# Reshaping a nanobody against a Methanospirillum nucleotide kinase

Target, a nucleotide kinase sequence from Methanospirillum: MVNSMSNWKPPRFIITGEQGEGKTTLLLKILAELTNQGIRMQGIAAPGYFSDGIRSGFDILNVHSGRTVELCSAIPTANSTQYGRYYFRSEGLTFGKEILSQVPLPGQVDLLVIDEVGRFEIAGKVWGESIDHIMQTPRPPMIWTVRRSFVDAVTKRWPVQRQRIIDVGSENYDDFIDDMMNEIRLYRSETFHR

Starting binder, a 120-residue nanobody (VHH): QVQLQESGGGLVQAGGSLRLSCAASGSLSSYNVMGWYRQAPGKQRELLASITGIGYTDYADSVKDRFTISRDNAKNTVYLQINSLKPEDTAVYYCNSRDLFSADSRQSYWGQGTQVTVSS

Predicted complex (target, then binder):
């Protein structure tokens, strides 16, 4: 079937693995390489922070501005809700939702980043409603992190026509990055058509 | 691994201006973030402005009309132009450096600070 460029749909890239296997670390390495190549990105990452070598919580990172706000802590805090061993801050949840609500303007954003999408989002909590909105509007290529056990459910919950998945245990990420760069070039071509 | 040295503070009258400088020694990545913070006595340290290695800037709402951050990558130096100073701007001003994509979100480097005192 031969279709015009208007039928091209942005793909979703997924980094998968189990908790503690380094999905966010690999994501951040990839984002650093893309930044060095002039890729403009929008979205969130949830890097951990540590005290005495023990993970003490997570921050939400605005991947565009570099601003961070605490997402959760292992220690009970004001204005927090417990999920598992972590206490999620309302300020961090609001910060992440505000970032995800920003329209990714063509010519200014090449890649949307969402770290992490899992059980809570599938159930409509945390980022779930934000992702619902993103999937219903025009957008650039995306990269998500998803725990290995939830990849099937995430794919069914938010289907896309084209997707590529890499496991955090993979030894070579170059082809994955090359694919992302190629799709971003196509996206730029589609959005700067006029 | 990165050492930061602030300069440019001092005593200034209300309505005046200062230019703060922060010189970094050591290796900086192209995706690092340099920032200016301040801490007044009895208050928490607050972020004022940040700038990425490619020049993207972000400002706290309280200062975005008066402060300007800029960066000279060739000199590994970041600047904060602070205008229309008020007595409530009196604080120690700190430079900060961190990698935008560090696996530890709280790992960063701080300078010793430079005092800004605004008299009425």
């Amino acid at each position: 079937m031969v279709n015009s460029m208007s039928n091209w749909k942005p793909p979703r890239f997924i980094i998968t693995g189990e908790q503690g296997e380094g999905k966010t670390t690999l994501l951040l390495k990839i984002l650093a390489e893309l930044t060095n190549q002039g890729i403009r990105m929008q979205g969130i990452a949830a890097p951990g922070y540590f005290s005495d070598g023990i993970r003490s919580g997570f921050d939400i990172l605005n991947v565009h501005s570099g601003r961070t706000v605490e997402l959760c802590s292992a220690i009970p805090t004001a204005n927090s809700t417990q999920y598992g061993r972590y206490y999620f801050r309302s300020e961090g949840l609001t910060f992440g939702k505000e970032i995800l609500s920003q329209v990714p303007l063509p010519g200014q954003v090449d890649l949307l980043v969402i770290d992490e999408v899992g059980r809570f989002e599938i159930a409509g909590k945390v980022w779930g409603e934000s992702i619902d909105h993103i999937m219903q509007t025009p957008r650039p290529p995306m990269i998500w992190t998803v725990r290995r056990s939830f990849v099937d459910a995430v794919t069914k919950r938010w289907p896309v026509q084209r997707q590529r998945i890499i496991d955090v245990g993979s030894e070579n990420y170059d082809d994955f990055i090359d694919d992302m760069m190629n799709e971003i070039r196509l996206y730029r071509s589609e959005t700067f058509h006029r | 691994q990165v050492q930061l040295q602030e300069s440019g503070g001092g005593l200034v009258q209300a309505g005046g201006s200062l230019r703060l400088s922060c010189a970094a020694s050591g290796s900086l990545s192209s995706y690092n973030v340099m920032g200016w913070y301040r801490q007044a006595p009895g208050k928490q340290r607050e972020l004022l402005a940040s700038i990425t290695g490619i020049g993207y800037t972000d400002y706290a709402d309280s200062v975005k009309d008066r402060f300007t951050i800029s960066r000279d990558n060739a000199k590994n130096t970041v600047y904060l132009q602070i205008n229309s100073l008020k007595p409530e701007d009196t604080a120690v001003y700190y430079c900060n450096s961190r990698d935008l994509f560090s696996a530890d979100s709280r790992q960063s480097y701080w300078g010793q600070g430079t005092q800004v005192t605004v008299s009425s």

The site combined a helical face of the target (Leu28 to Asn36), a stretch from Pro47 to Phe50, and strands and a loop from Asp59 to Glu70. The binder's CDR1 met the helix, CDR2 lay by target His64, Ser65 and Arg67, and CDR3 reached all three regions. Numbering runs sequentially along each chain and follows no antibody scheme. All structures and binding outcomes described here were predicted by computer, and none was measured.

## Round 1: I54Q

With I54Q in place, predicted binding was stronger than for the starting design. In CDR2, Ile54 had made no lasting contact, whereas Gln54 brushed target Thr35 and Ile39. A polar amide may suit this edge of the site better than a hydrophobic side chain with no partner, although such light contacts explain little. This design became the running best.

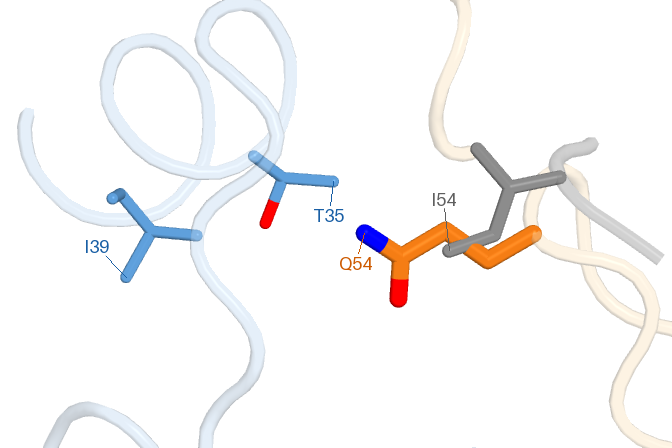
I54Q beside target Thr35 and Ile39, with the old side chain gray, the new one orange and target residues blue. The close-ups each come from a single predicted structure, whose polar contacts are dashed; some don't hold up in repeat predictions, and the text doesn't count them.

## Round 2: S102A and Q107E

Together, S102A and Q107E left the binder gripping the target more tightly in the prediction. Both lie in CDR3. Ala102 grazed target Leu28 and Pro47 just as serine had, and position 107 had no regular partner before or after. The contacts did not explain the gain or assign it to either substitution. Both were carried forward.

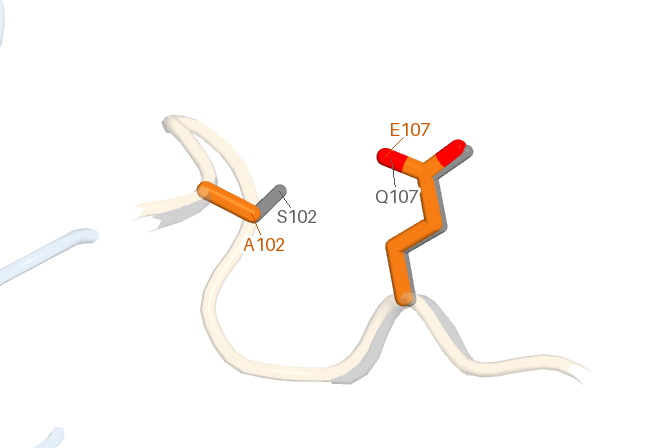
S102A and Q107E, with no target residue near enough to draw.

## Round 3: A102S and S105E

A102S with S105E, compared with the running best, was predicted to reduce affinity sharply. Binder Ser105 had rested against target Pro47 and Asp59, hydrogen bonding to Asp59 and, through both its side chain and main chain, to the Gly48 backbone. Glu105 kept none of this, and Ser102 lost alanine's light contacts. Binder Tyr56, Leu100 and Asp104 also parted from target Ser65, Leu61 and Phe50, respectively. The pair was discarded.

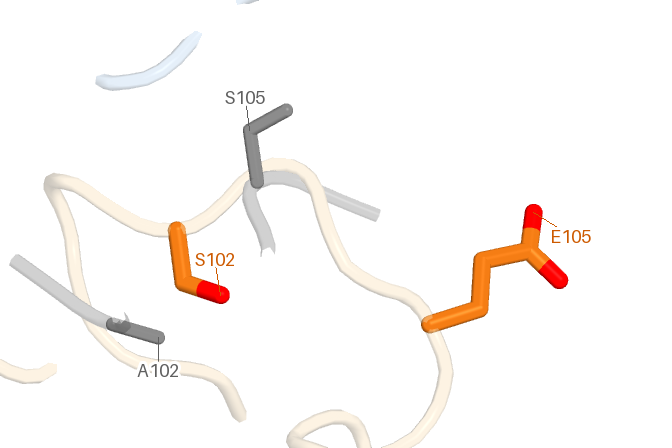
S105E and A102S, with the old binder laid onto the new pose and no target residue near enough to draw.

## Round 4: D104L

With D104L engineered into CDR3, the target was predicted to find the binder a looser partner. Asp104 had leaned on target Phe50, while leucine only skimmed Thr25 and Pro47. Binder Phe101 gained target Val63, but Ser105 came away from Pro47, and the Tyr56 and Leu100 contacts with target Ser65 and Leu61 lapsed. Aspartate may help hold the loop's shape in a way that leucine cannot. Asp104 was retained.

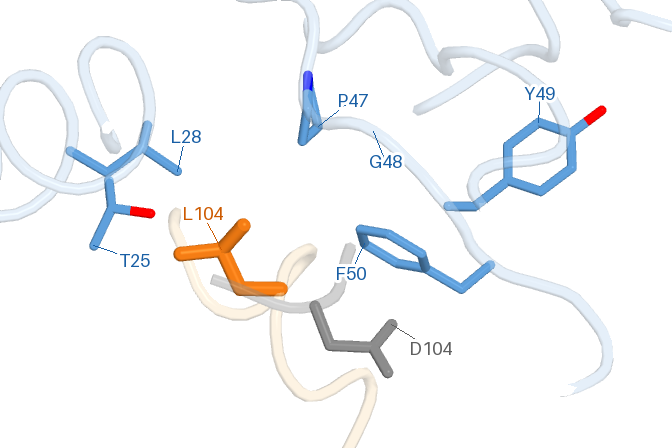
D104L among target Thr25, Leu28 and Pro47 to Phe50.

## Round 5: F101K and S105P

With F101K and S105P in place, predicted binding was far weaker than for the running best. Binder Phe101 had covered target Leu28, Leu31 and Ala32, a nonpolar patch ill suited to a charged lysine. Proline at 105 has neither serine's hydroxyl nor a backbone NH to donate a hydrogen bond. Either could have been costly, but the variant had no reliable pose in which to examine them. Neither was kept.

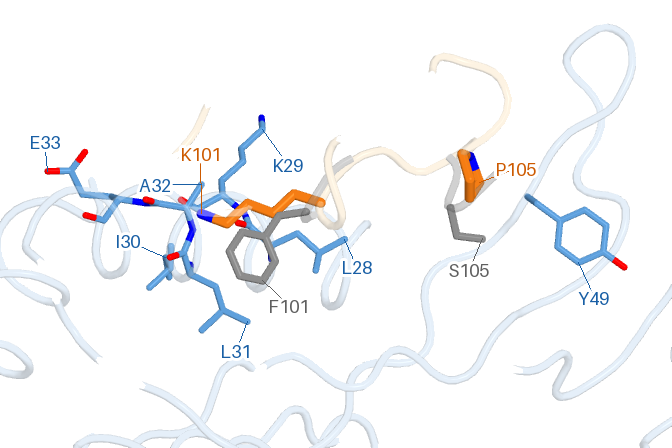
F101K and S105P, with the variant laid onto the earlier design's pose, near target Leu28 to Glu33 and Tyr49.

## Round 6: L100V and R106L

L100V and R106L left the binder holding the target much less tightly in the prediction. In CDR3, Leu100 had touched target Leu61 and Gly66, while Arg106 lay against Tyr49 and formed salt bridges with Asp59 and Glu70. Valine shortened the first side chain, and leucine removed the charge of the second. The variant could not be placed with confidence, so its contacts were unknown. The running best stood.

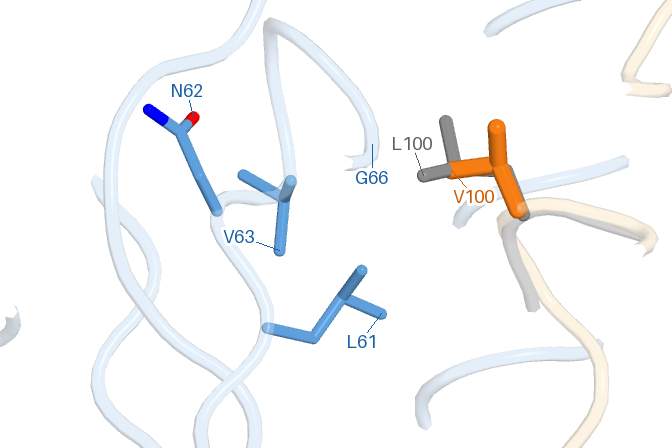
L100V near target Leu61, Asn62, Val63 and Gly66.

## Round 7: S105E

S105E alone, compared with the running best, was predicted to reduce affinity. As in round 3, the binder lost its hold on target Pro47, Gly48 and Asp59, along with the same contacts elsewhere. Glutamate is probably too long for serine's niche, and it brings a negative charge toward Asp59. The penalty was smaller than in round 3, suggesting that Ala102 was helpful, at least alongside Glu105. Ser105 stayed.

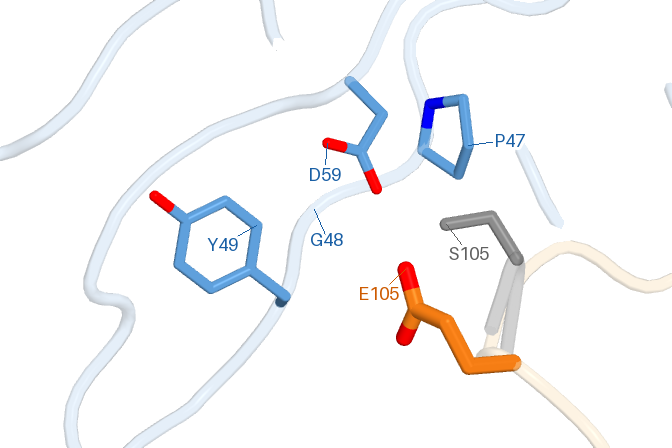
S105E beside target Pro47, Gly48, Tyr49 and Asp59.

## Round 8: Y31W and Y56E

Given Y31W and Y56E, the binder was predicted to be a much looser partner for the target. In CDR1, Tyr31 had spanned target Ala32, Thr35 and Asn36, and tryptophan gave up Ala32. In CDR2, Glu56 stayed against target His64 and added a hydrogen bond to it, but lost tyrosine's contact with Ser65. Binder Gln54 also lost a hydrogen bond that it made to the target Ile39 backbone in the running best. The new bond to His64 evidently did not compensate, and both substitutions were dropped.

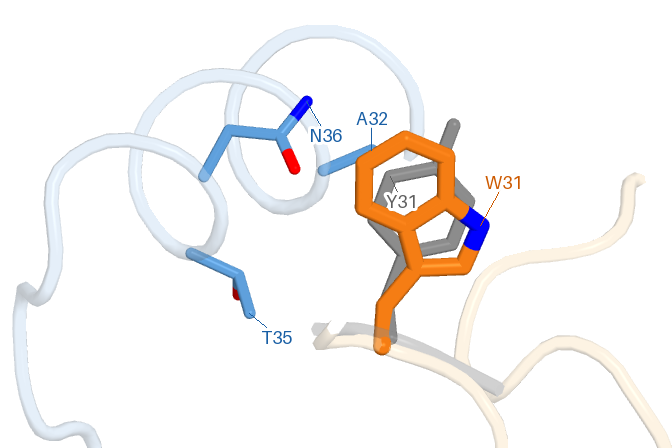
Y31W against target Ala32, Thr35 and Asn36.

## Round 9: Y31F and R98V

With Y31F and R98V in place, predicted binding was far weaker than for the running best. Valine could not reproduce the hydrogen bond from Arg98, in CDR3, to the target Gly66 backbone. The binder shifted, and Phe31 moved onto the hydrophobic patch around target Leu28, Leu31, Leu61 and Val63. CDR2 made new contacts at target Ser65 and Gly66, but binder Ser30, Gln54 and Tyr56 lost Asn36, Ile39 and His64, respectively. The new packing apparently could not replace these anchors, and the pair was set aside.

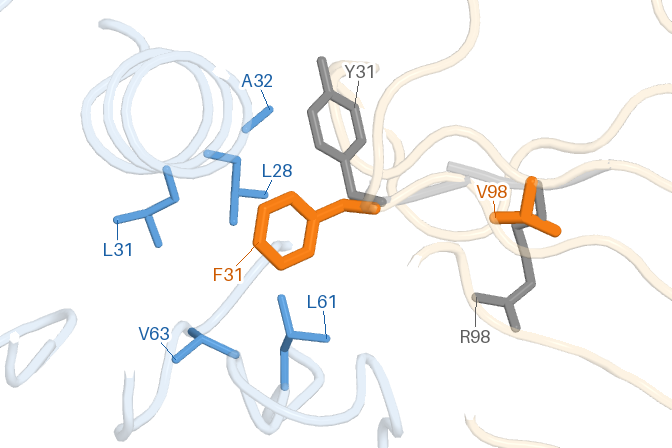
Y31F and R98V, with the old binder laid onto the new pose, near target Leu28, Leu31, Ala32, Leu61 and Val63.

## Round 10: Y56R and F101I

Y56R and F101I left the binder with a much weaker predicted hold on the target. Arg56 kept target His64 but not Ser65. Ile101 touched Leu28 and Lys29, giving up Leu31 and Ala32, perhaps because a branched side chain cannot cover that surface as a flat ring does. The pose shifted, binder Tyr31 left Asn36 for Leu31 and the Val63 backbone, and Gln54 lost its bond to Ile39. Neither substitution was adopted.

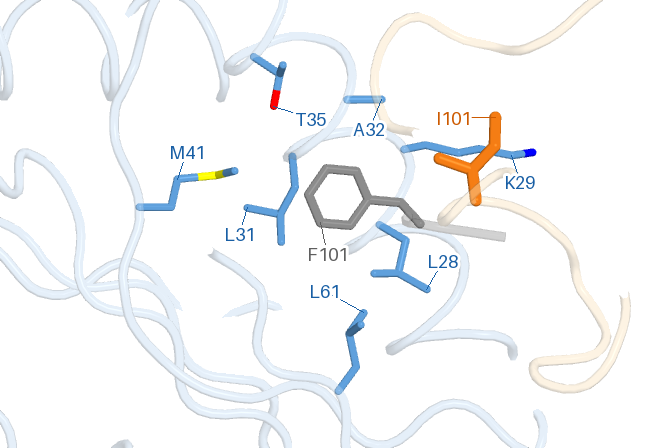
F101I among target Leu28, Lys29, Leu31, Ala32, Thr35, Met41 and Leu61.

## Round 11: R106L

R106L, compared with the running best, was predicted to reduce affinity greatly. Leucine kept neither the salt bridges to target Asp59 and Glu70 nor the contact with Tyr49. Binder Leu100, Asp104 and Ser105 lost packing too, although Phe101 reached Val63 and Ala103 reached Pro47. A long, positive side chain thus appeared important at this acidic spot, and its removal could by itself account for a large loss like that of round 6. Arg106 was retained.

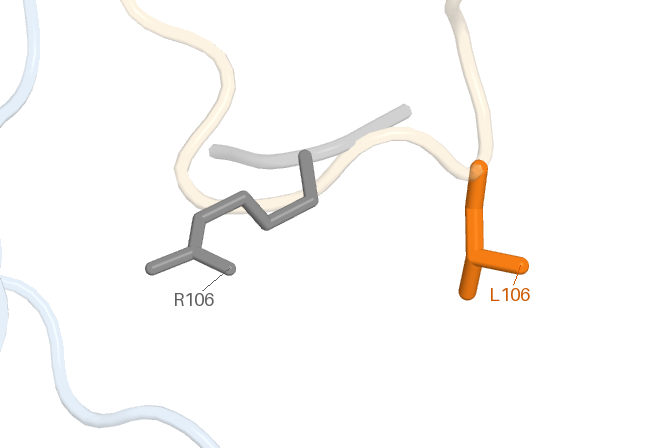
R106L, with the old binder laid onto the new pose and no target residue near enough to draw.

## Round 12: D104I and S105N

With D104I and S105N built in, the target was expected to find the binder a looser partner. Ile104 traded target Phe50 for Leu28. Asn105, though polar and uncharged, kept none of serine's contacts, hinting that size matters there as well as charge. Binder Arg106 lost its salt bridge to Glu70, and Tyr56 and Leu100 again lost Ser65 and Leu61. The running best was unchanged.

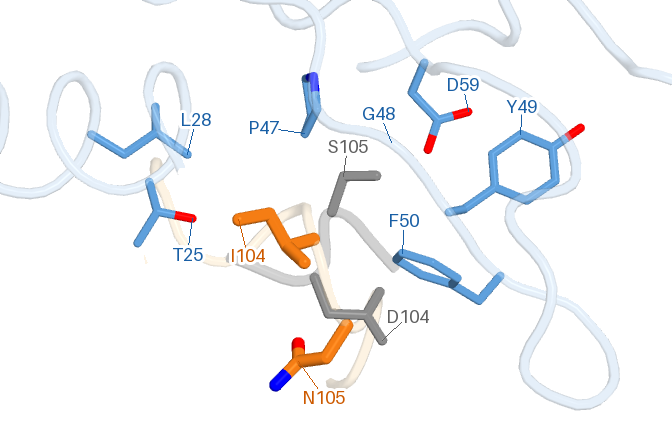
D104I and S105N near target Thr25, Leu28, Pro47 to Phe50 and Asp59.

## Round 13: Y31R and R106Y

With Y31R and R106Y in place, predicted binding was far weaker than for the running best. The first put a charge where tyrosine had lain on the target helix, and the second removed the charge facing target Asp59 and Glu70. No trustworthy pose emerged. Losing Arg106 was a plausible cause, given round 11, but the effect of Arg31 could not be separated. Both were discarded.

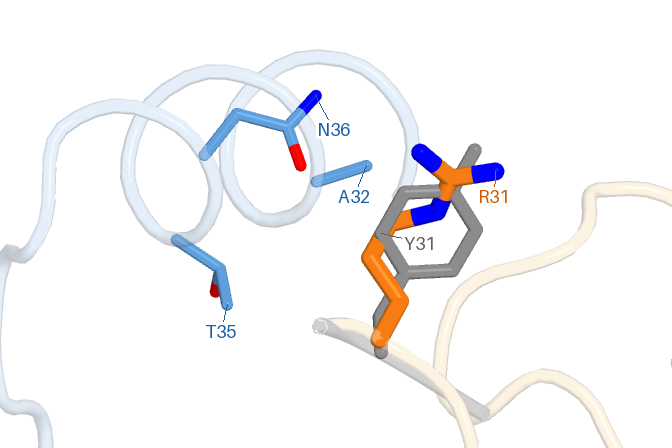
Y31R beside target Ala32, Thr35 and Asn36.

## Round 14: D104P and S105E

D104P and S105E left the binder attached much less tightly in the prediction. Neither new residue kept a stable contact, so the links from these positions to target Phe50, Pro47, Gly48 and Asp59 vanished, as did the bond from binder Gln54 to Ile39. The loss exceeded that of S105E alone, suggesting that proline added a penalty, perhaps by constraining the loop. The pair was not kept.

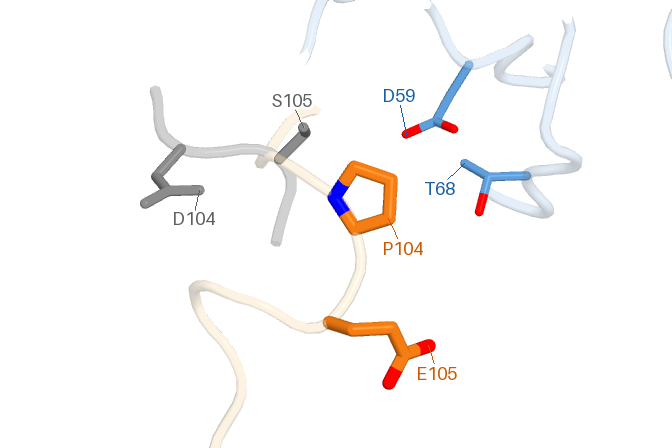
S105E and D104P, with the old binder laid onto the new pose, near target Asp59 and Thr68.

## Round 15: Y31T and A103F

Y31T with A103F, compared with the running best, was predicted to enhance affinity. The smaller Thr31 kept target Ala32 and Thr35 while releasing Asn36. In CDR3, Ala103 had only grazed its surroundings, whereas Phe103 settled against target Phe50. Binder Phe101 gained Val63, though Tyr56 and Leu100 lost their packing with Ser65 and Leu61. Contact between the aromatic rings was a plausible source of the gain, but neither substitution was tested alone. This design became the running best.

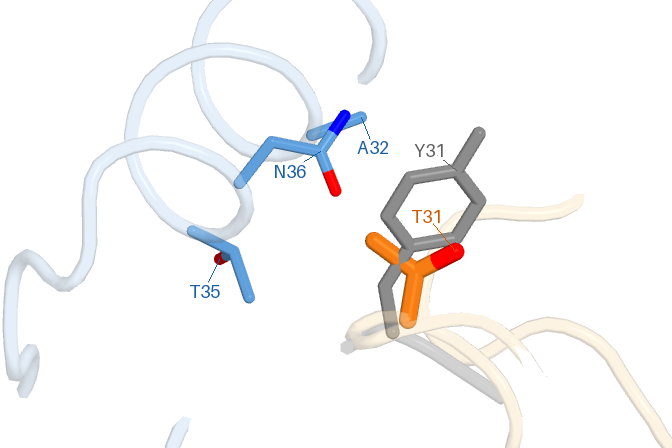
Y31T against target Ala32, Thr35 and Asn36.

## Round 16: Y56R and L100A

Given Y56R and L100A, the binder was predicted to be a looser partner for the target. Arg56 stayed against target His64 and added a hydrogen bond to its backbone. Ala100 still brushed Leu61 and Gly66, but not Asn62 or Val63 as leucine had. Binder Phe103 gained Thr25, while Gln54 lost both Thr35 and its bond to Ile39, which may have outweighed the additions. Neither substitution was carried forward.

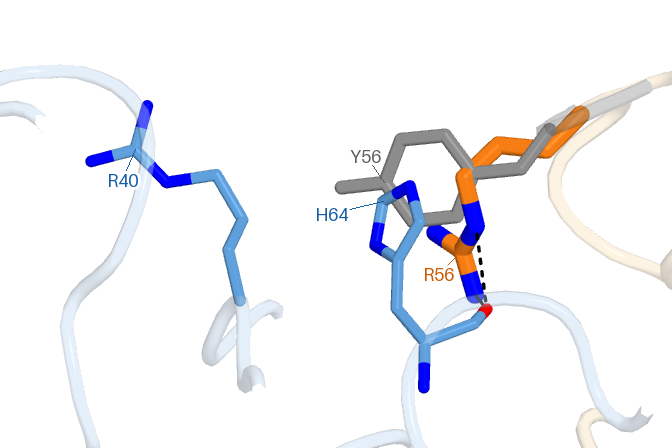
Y56R near target Arg40 and His64.

## The best design

The design from round 15 was the best overall, carrying Y31T, I54Q, S102A, A103F and Q107E. Its interface was modelled with confidence, and its predicted binding was far stronger than that of the starting design.

Its sequence: QVQLQESGGGLVQAGGSLRLSCAASGSLSSTNVMGWYRQAPGKQRELLASITGQGYTDYADSVKDRFTISRDNAKNTVYLQINSLKPEDTAVYYCNSRDLFAFDSRESYWGQGTQVTVSS

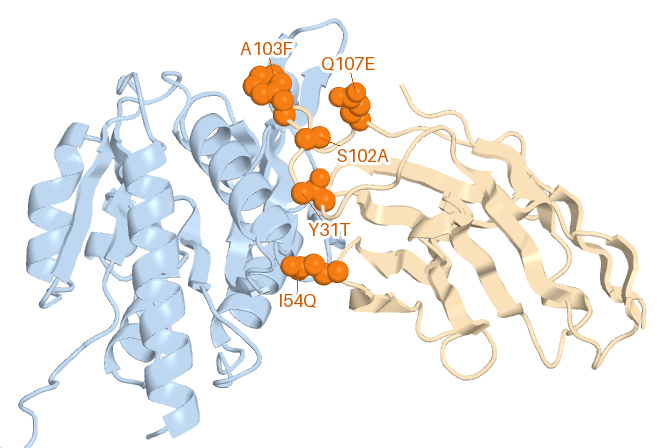
The final complex, with the target pale blue, the binder pale orange and side chains that differ from the start as orange spheres.

## What this target wants from a binder

The predictions favored a CDR3 that met both polar and nonpolar surfaces. The clearest preferences, supported by single substitutions, were for the long, positive Arg106 facing target Asp59 and Glu70, the small Ser105 bonding to Gly48 and Asp59, and Asp104 beside Tyr49 and Phe50. Paired substitutions also pointed to aromatic rings at binder position 101, over target Leu28, Leu31, Ala32, Leu61 and Val63, and at 103, against Phe50.

Around this core, the favored design set a compact Thr31 on the target helix and a polar Gln54 by Thr35 and the Ile39 backbone. It kept Tyr56 against target His64, hydrogen bonds from Ser30 to Asn36 and from Arg98 to Gly66, and a salt bridge from Asp58 to Arg67.

The predictions argued against removing the charge at 106, enlarging Ser105, or putting a hydrophobic residue at 104. Less certainly, they disfavored proline at 104 or 105, a nonaromatic residue at 101, and a charge at 56. New contacts offered little when they came at the expense of established anchors.